The starting design was a 66-residue minibinder modelled against a pyridoxamine 5'-phosphate oxidase family protein from Streptomyces, which it met mainly through its first and fifth helices. Binding effects and structures here were predicted by computation, with nothing measured experimentally.

Target sequence: MALTREERETFLKEPHIAAFAVDAGAGRAPLTVPIWYQYEPDGTVWILIQADSRKNQLLSAAGRFSLMVDRLEPTIRYVSVEGPVLDTTPATREQLHEISARYLPADKVDGYVDFSWKEHGSQVIVRMRPERWLSSDLGTV

Starting design: SKMSLDAFKRLLYIALGDKSKEVSEETAREAVEALRADDFATLVRKLSPFFKSPREILNYFTPFAN

Predicted starting complex, target first:
Amino acid sequence: MALTREERETFLKEPHIAAFAVDAGAGRAPLTVPIWYQYEPDGTVWILIQADSRKNQLLSAAGRFSLMVDRLEPTIRYVSVEGPVLDTTPATREQLHEISARYLPADKVDGYVDFSWKEHGSQVIVRMRPERWLSSDLGTV
Amino acid sequence: SKMSLDAFKRLLYIALGDKSKEVSEETAREAVEALRADDFATLVRKLSPFFKSPREILNYFTPFAN
């Protein structure tokens, strides 16, 4: 059964690891990989990626992407969103901290953020406004 | 981007603390190769003995996938 608007938005606010998908062009299937994301109160989604990544190259060409999140307990559920990229901006250390704290245990966040901020090249925030939704709750197995 | 083996070992230490010493050089080398290739199935399989769950592995390493 499809989720209500409140249910699908509440589900996205939880820190699920998403399946990220972006068009890869040239007769290739979409690039599909796990990703961290944030869902903001204003209804936008953002991801944090390295500026020189394959993901960012494909995003720049495609101008849109999708995310799907799921769970198996207490019931089987998924939410999928897709939409256009609104902007790509340099990541701040505060944004890196925010998304890291969303997914990692509290006692690991500072060490992880310091590692990520110091050890890798430029990181960017890519924002998207969901324009199409798919969702279902499939009950228990 | 391409994470070096040394950076990968530092990330293992951040995630696991002293338990990272249990990860052999060979396992670390195989895991970082899997990460560089976006081969999350192999990454999870190689690291699963050291982490509580596949989700924990993906949480630490997904941001560094290409």

On the binder's first helix, Ala7, Arg10, Leu11 and Ile14 gathered around the target's Phe115, and Arg10 formed a salt bridge with target Glu119. From the fifth helix, Asn59 and Pro63 met target Trp36, while Tyr60 and Phe64 covered a stretch between target Leu104 and His120. The binder's tail hydrogen-bonded to target Arg54 and Lys55.

The first candidate combined p.Leu11Ala with p.Arg55Lys and was predicted to be very harmful. Leu11 had rested against target Tyr112 and Phe115, and Arg55 had hydrogen-bonded to the backbone of target Pro15. Alanine offers those rings much less hydrophobic surface, a plausible cost, but the candidate could not be placed reliably and neither change could be singled out.

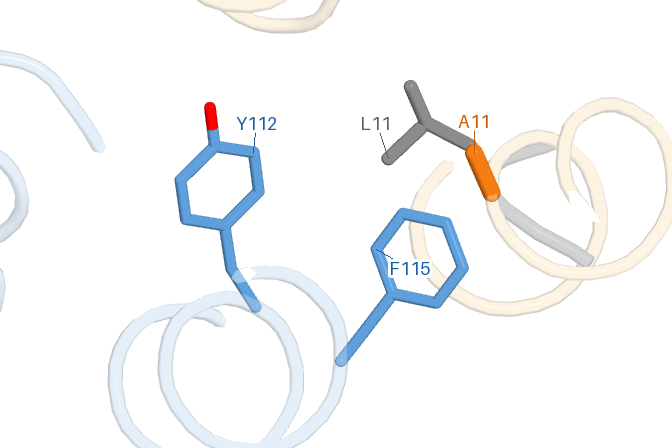
The p.Leu11Ala change beside target Tyr112 and Phe115, with the old side chain gray, the new one orange and target residues blue. In every panel, a dashed line is a polar contact in that particular model; the text follows the consensus of the predictions, so the two can differ.

With p.Ile14Val and p.Asn66Asp, the modelled interface held about level. The shorter valine no longer reached target Phe115, but stayed against Gly111 and Tyr112 and kept the backbone hydrogen bond to Lys108. Asp66 gave up a bond to target Lys55, retained the one to Arg54 and settled against Ser53 and Arg54.

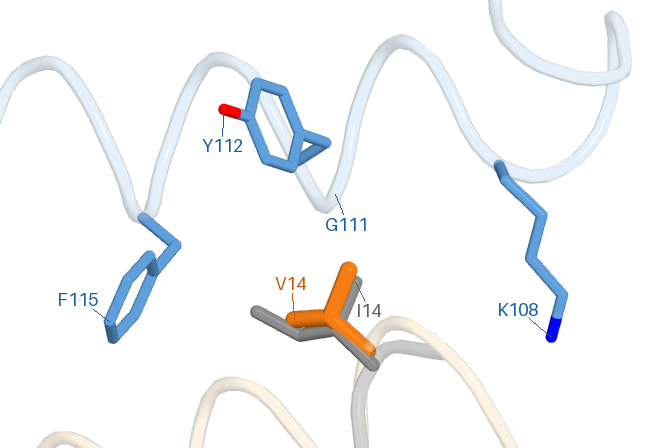
The p.Ile14Val change with target Lys108, Gly111, Tyr112 and Phe115.

Pairing p.Ser1Asn with p.Phe40Ala was predicted to be harmless. Ser1 had only grazed target Gln50, and asparagine found no lasting partner. Neither phenylalanine nor alanine at binder position 40 touched the target consistently in this background, so there was probably little to lose.

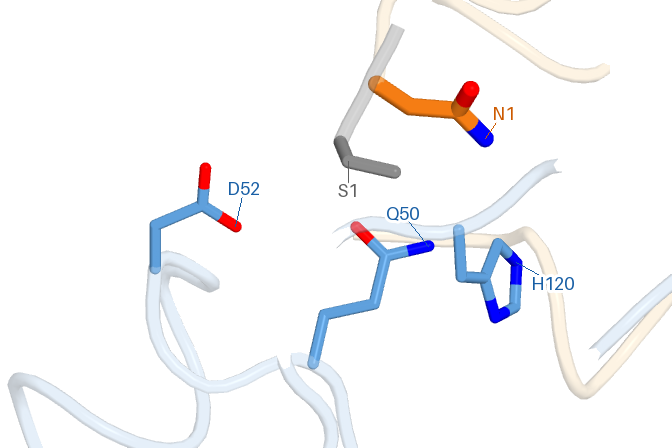
The p.Ser1Asn change near target Gln50, Asp52 and His120.

Next came p.Ala7Lys and p.Leu11Phe, which left the prediction essentially unchanged. Lys7 traded alanine's contact with target Phe115 for a salt bridge to Glu119, while Phe11 met the same target rings as leucine. Binder Arg10 slipped off Phe115 and Phe64 off Tyr112, so gains and losses may have cancelled.

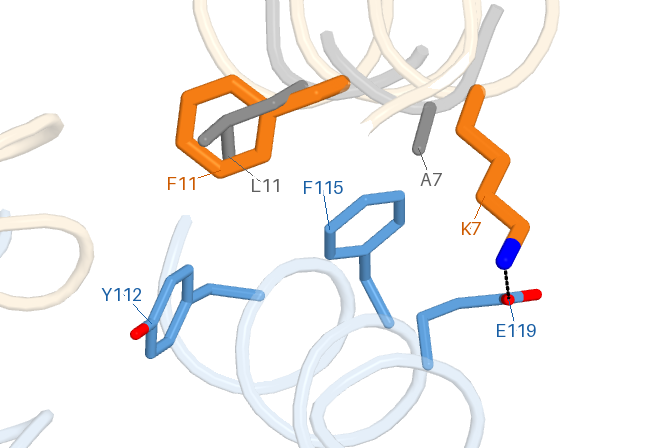
The p.Leu11Phe and p.Ala7Lys changes with target Tyr112, Phe115 and Glu119.

The candidate carrying p.Arg55Met and p.Asn59Gln was also predicted to be harmless. Met55 replaced arginine's hydrogen bond with nonpolar contact against target Ile17. The longer Gln59 lost the bond to target Trp36, instead bonding to the backbone of Tyr103 and touching Ile17 and Leu104. Both original bonds appeared replaceable in this combination.

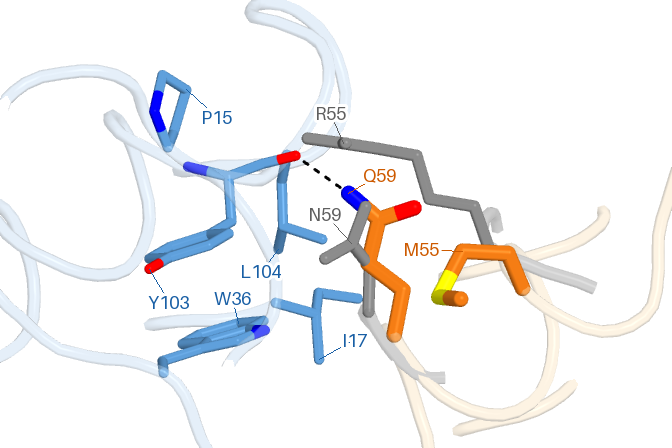
The p.Asn59Gln and p.Arg55Met changes with target Pro15, Ile17, Trp36, Tyr103 and Leu104.

When p.Ala7Phe was combined with p.Arg55Phe, the modelled interface deteriorated sharply. Rigid rings replaced a small residue next to target Phe115 and a flexible hydrogen-bond donor next to target Pro15. One or both may have fitted poorly, but no dependable binding arrangement emerged to show which.

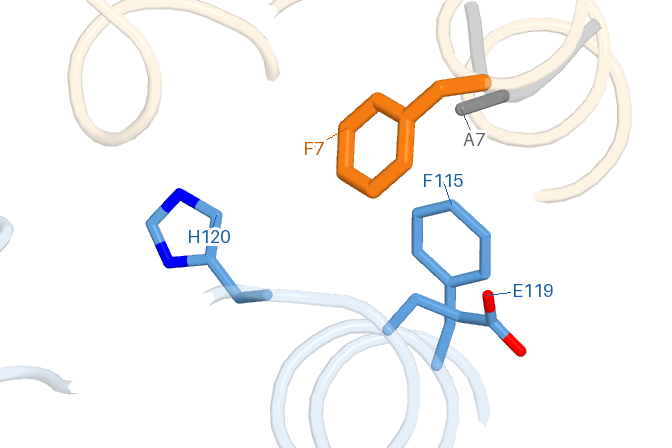
The p.Ala7Phe change near target Phe115, Glu119 and His120.

Together, p.Ala7Gly and p.Arg10Tyr were predicted to be harmful. Without alanine's methyl group, position 7 scarcely reached target Phe115. Tyr10 still lay against that ring, but being uncharged it could not keep the salt bridge to target Glu119. Either loss could have mattered, as could glycine's tendency to loosen a helix.

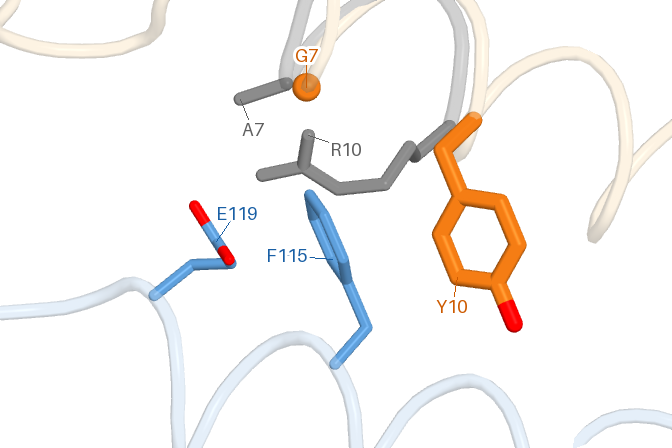
The p.Arg10Tyr and p.Ala7Gly changes with target Phe115 and Glu119.

The changes p.Ala7Thr and p.Pro63Met were predicted to be helpful. Threonine kept the contact with target Phe115 and added Glu119. Where proline had touched only target Trp36, the long, flexible methionine also reached Leu48, Leu96 and Tyr112. Filling that hydrophobic pocket was an attractive explanation, although it was never tested apart from Thr7. Both changes were carried forward in what became the best design so far.

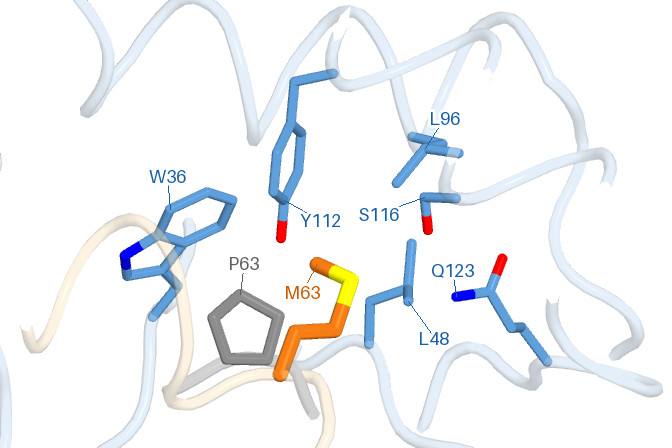
The p.Pro63Met change with target Trp36, Leu48, Leu96, Tyr112, Ser116 and Gln123.

On that new background, p.Leu11Phe with p.Asn59Phe made the modelled interface deteriorate badly. Leu11 had sat against target Tyr112 and Phe115, while Asn59 had bonded to target Trp36 and the backbone of Tyr103, which a phenylalanine side chain cannot do. No trustworthy placement was found. Phe11 had been tolerated earlier, casting some suspicion on Phe59, though the background differed.

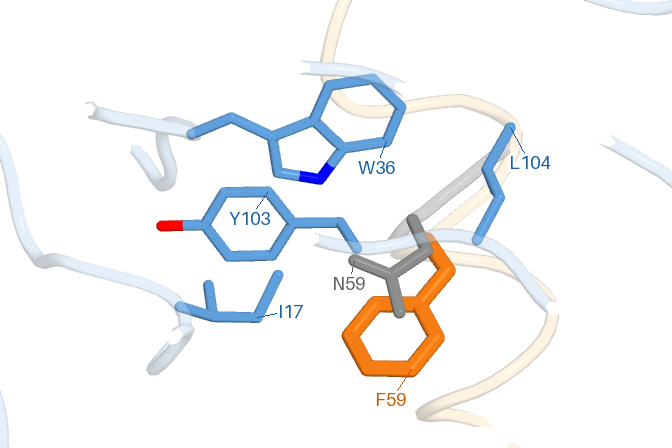
The p.Asn59Phe change among target Ile17, Trp36, Tyr103 and Leu104.

With p.Arg55Gln and p.Thr62Gln, the modelled interface improved. Gln55 dropped the bond to target Pro15 but stayed against Ile17, which binder Asn59 now touched too. Position 62 moved its contact from target Pro34 to Ile35 and Trp36. Glutamine's longer side chain may have lain better along this strand, but the credit belonged to the pair. This became the best design so far, and both glutamines were retained.

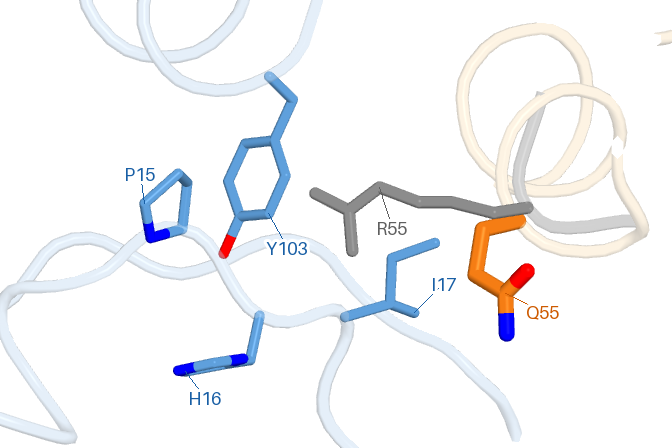
The p.Arg55Gln change with target Pro15, His16, Ile17 and Tyr103.

A candidate with p.Leu11Phe and p.Asn66Asp was predicted to be harmful. Phe11 kept leucine's partners, and Asp66 gained a salt bridge to target Lys55 and a bond to the backbone of Arg54. However, binder Phe40, which by now rested on target Val33 and Pro34, lost both, and Gln62 left target Ile35. Each change had appeared in a harmless pair before, so the cost may have depended on the combination or the background.

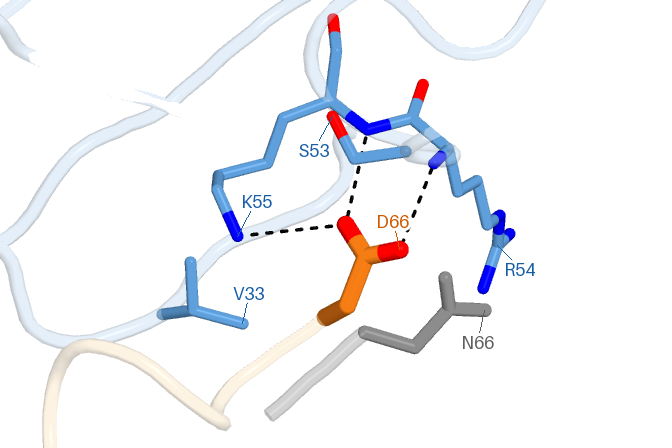
The p.Asn66Asp change with target Val33, Ser53, Arg54 and Lys55.

Combining p.Phe40Leu with p.Asn59Gln was predicted to be very harmful. The smaller Leu40 held target Pro34 but lost Val33. Gln59 again bonded to the backbone of target Tyr103, leaving Trp36 and Ile17, and binder Gln55 and Leu58 also came away from Ile17. Unlike the earlier Gln59 candidate, this one lost packing around Ile17, which might explain the difference.

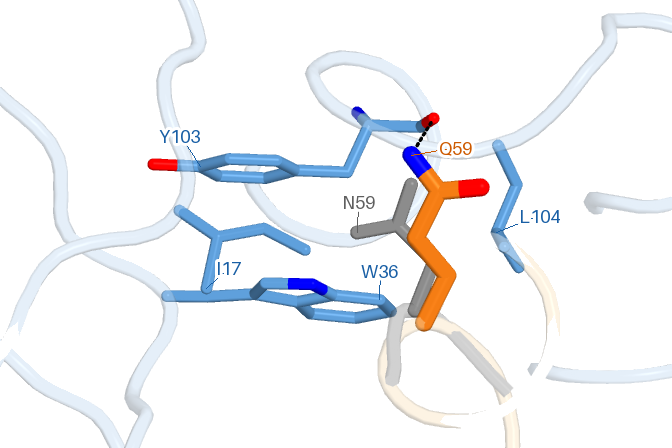
The p.Asn59Gln change with target Ile17, Trp36, Tyr103 and Leu104.

The modelled interface deteriorated with p.Thr7Tyr and p.Ile14Leu. Tyr7 hydrogen-bonded to target Glu119 but left Phe115, as did binder Met3. Leu14 kept target Phe115 and the backbone bond to Lys108, while exchanging Tyr112 for Gly111. The new hydrogen bond apparently did not make up for thinner coverage of the aromatic rings.

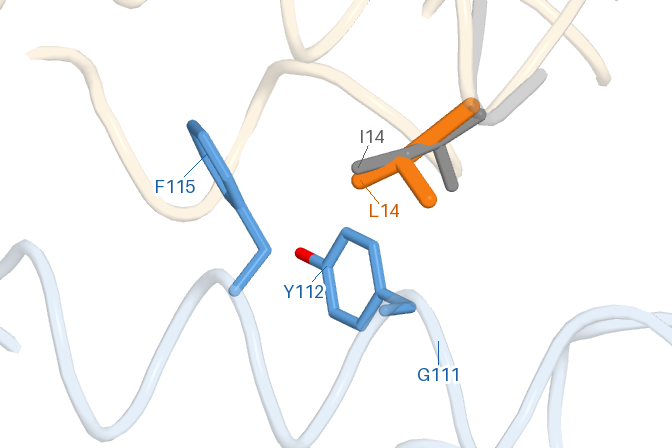
The p.Ile14Leu change with target Gly111, Tyr112 and Phe115.

For p.Thr7Ile with p.Ala15Met, the predicted harm was large. Local contacts did not explain it: Ile7 still met target Phe115 and Glu119, and Met15 kept the backbone bond to target Lys108. Farther away, binder Phe40 lost target Val33 and Pro34, and Gln55 lost Ile17, suggesting that the added bulk may have shifted the binder.

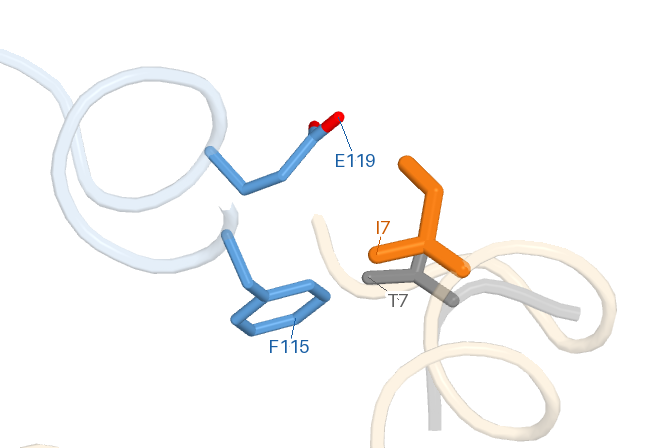
The p.Thr7Ile change with target Phe115 and Glu119.

The pair p.Asn59Arg and p.Met63Ile was predicted to be severely harmful. Arg59 touched target Ile17 but neither packed against nor bonded to Trp36. The shorter, branched Ile63 retained target Trp36 and Leu48 without reaching Leu96, and binder Gln55 and Leu58 left target Ile17. The result was consistent with a need for reach at position 63, although the arginine could also have been responsible.

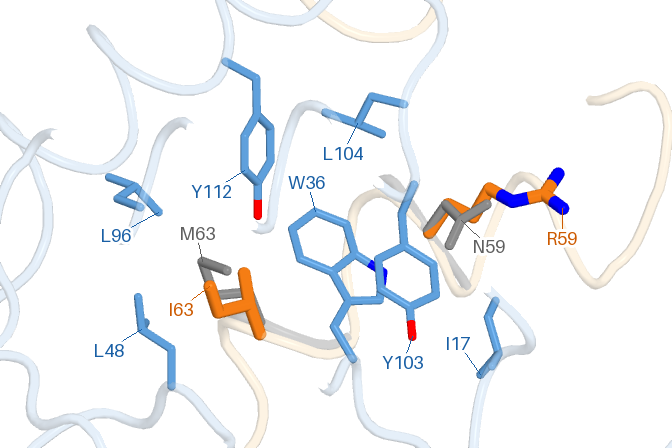
The p.Met63Ile and p.Asn59Arg changes with target Ile17, Trp36, Leu48, Leu96, Tyr103, Leu104 and Tyr112.

With p.Phe40Asp and p.Asn59Leu, the modelled interface deteriorated greatly. Aspartate, a poor match for the nonpolar target Val33 and Pro34, made no stable contact. Leu59 nestled among target Ile17, Trp36, Tyr103 and Leu104 but could not form asparagine's hydrogen bond, and binder Gln62 lost Trp36. Broader hydrophobic contact at position 59 did not rescue this pair.

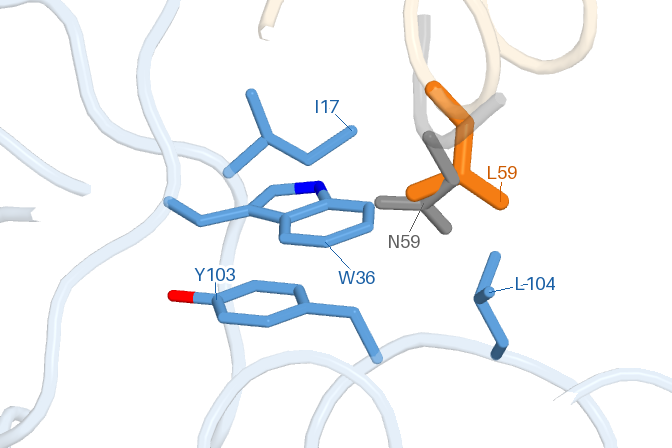
The p.Asn59Leu change among target Ile17, Trp36, Tyr103 and Leu104.

Introducing p.Leu11Lys and p.Phe40Leu was predicted to be very harmful. Lysine put a charge where leucine had met target Tyr112 and Phe115, and Leu40 removed the ring that had covered target Val33 and Pro34. Burying a charge could have been costly, but the placement was too uncertain to assign new contacts.

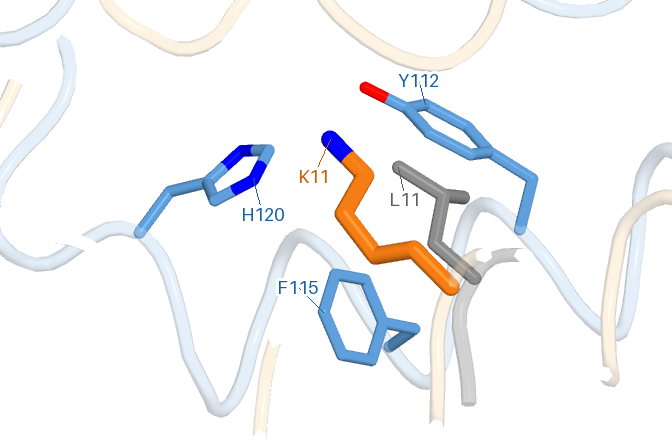
The p.Leu11Lys change near target Tyr112, Phe115 and His120.

The combination of p.Asn59Lys and p.Phe64Leu was predicted to be roughly harmless. Lys59 lost the bond to target Trp36 and only brushed its neighbors. Leu64 merely skimmed target Gln50 and His120, whereas phenylalanine had covered Tyr112, Phe115, Ser116 and His120. Binder Gln62 gained a bond to the backbone of target Trp36 and Met63 reached Ile49, but Phe40 and Gln55 lost their partners. The contacts did not readily explain the level result, and the best design so far stayed in place.

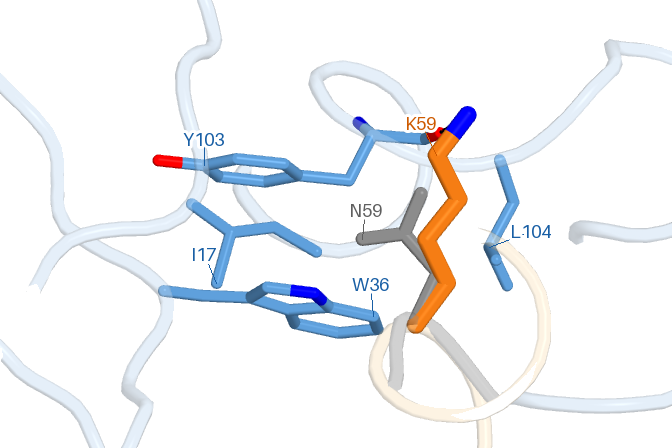
The p.Asn59Lys change with target Ile17, Trp36, Tyr103 and Leu104.

Under p.Phe40Arg and p.Asn59Asp, the modelled interface deteriorated steeply. Both changes put charges beside largely nonpolar target surfaces, Val33 and Pro34 for the former and Ile17 and Trp36 for the latter. Stripping water from those charges may have been unfavorable, but no convincing bound arrangement was available to examine.

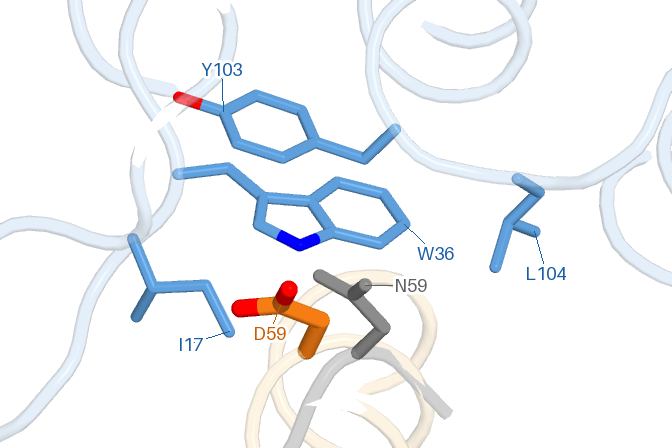
The p.Asn59Asp variant laid onto the earlier design's pose, with target Ile17, Trp36, Tyr103 and Leu104.

The best design overall carried p.Ala7Thr, p.Arg55Gln, p.Thr62Gln and p.Pro63Met. Its interface was modelled with confidence and was predicted to be much better than the starting one.

Final design: SKMSLDTFKRLLYIALGDKSKEVSEETAREAVEALRADDFATLVRKLSPFFKSPQEILNYFQMFAN

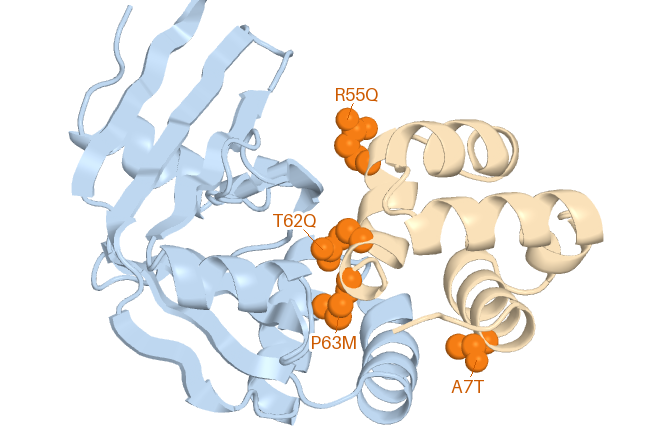
The whole final complex, with the target pale blue, the binder pale orange and side chains that differ from the start as orange spheres.

Since every change came in a pair, the preferences at single positions remained inferences. Around the target's Tyr112 and Phe115, the predictions favored nonpolar cover from binder Leu11 and Ile14, a modest side chain such as threonine at position 7, and Arg10 paired with target Glu119. Phe64 covered the same region, although leucine was tolerated there in one pair. Around the target's Trp36, they favored a long, flexible hydrophobe at binder position 63 reaching Leu48 and Leu96, neutral glutamines at 55 and 62, and a compact hydrogen-bonding asparagine at 59, where glutamine and lysine gave mixed or hard-to-explain support. Once binder Phe40 met target Val33 and Pro34, keeping its ring was the safer choice.

The predictions disfavored candidates with glycine, isoleucine or an aromatic ring at binder position 7, alanine or lysine at 11, a charge at 40, or phenylalanine, leucine, arginine or aspartate at 59. Above all, they gave little reason to trade packing on the target's nonpolar patches for an extra salt bridge or hydrogen bond at the edge.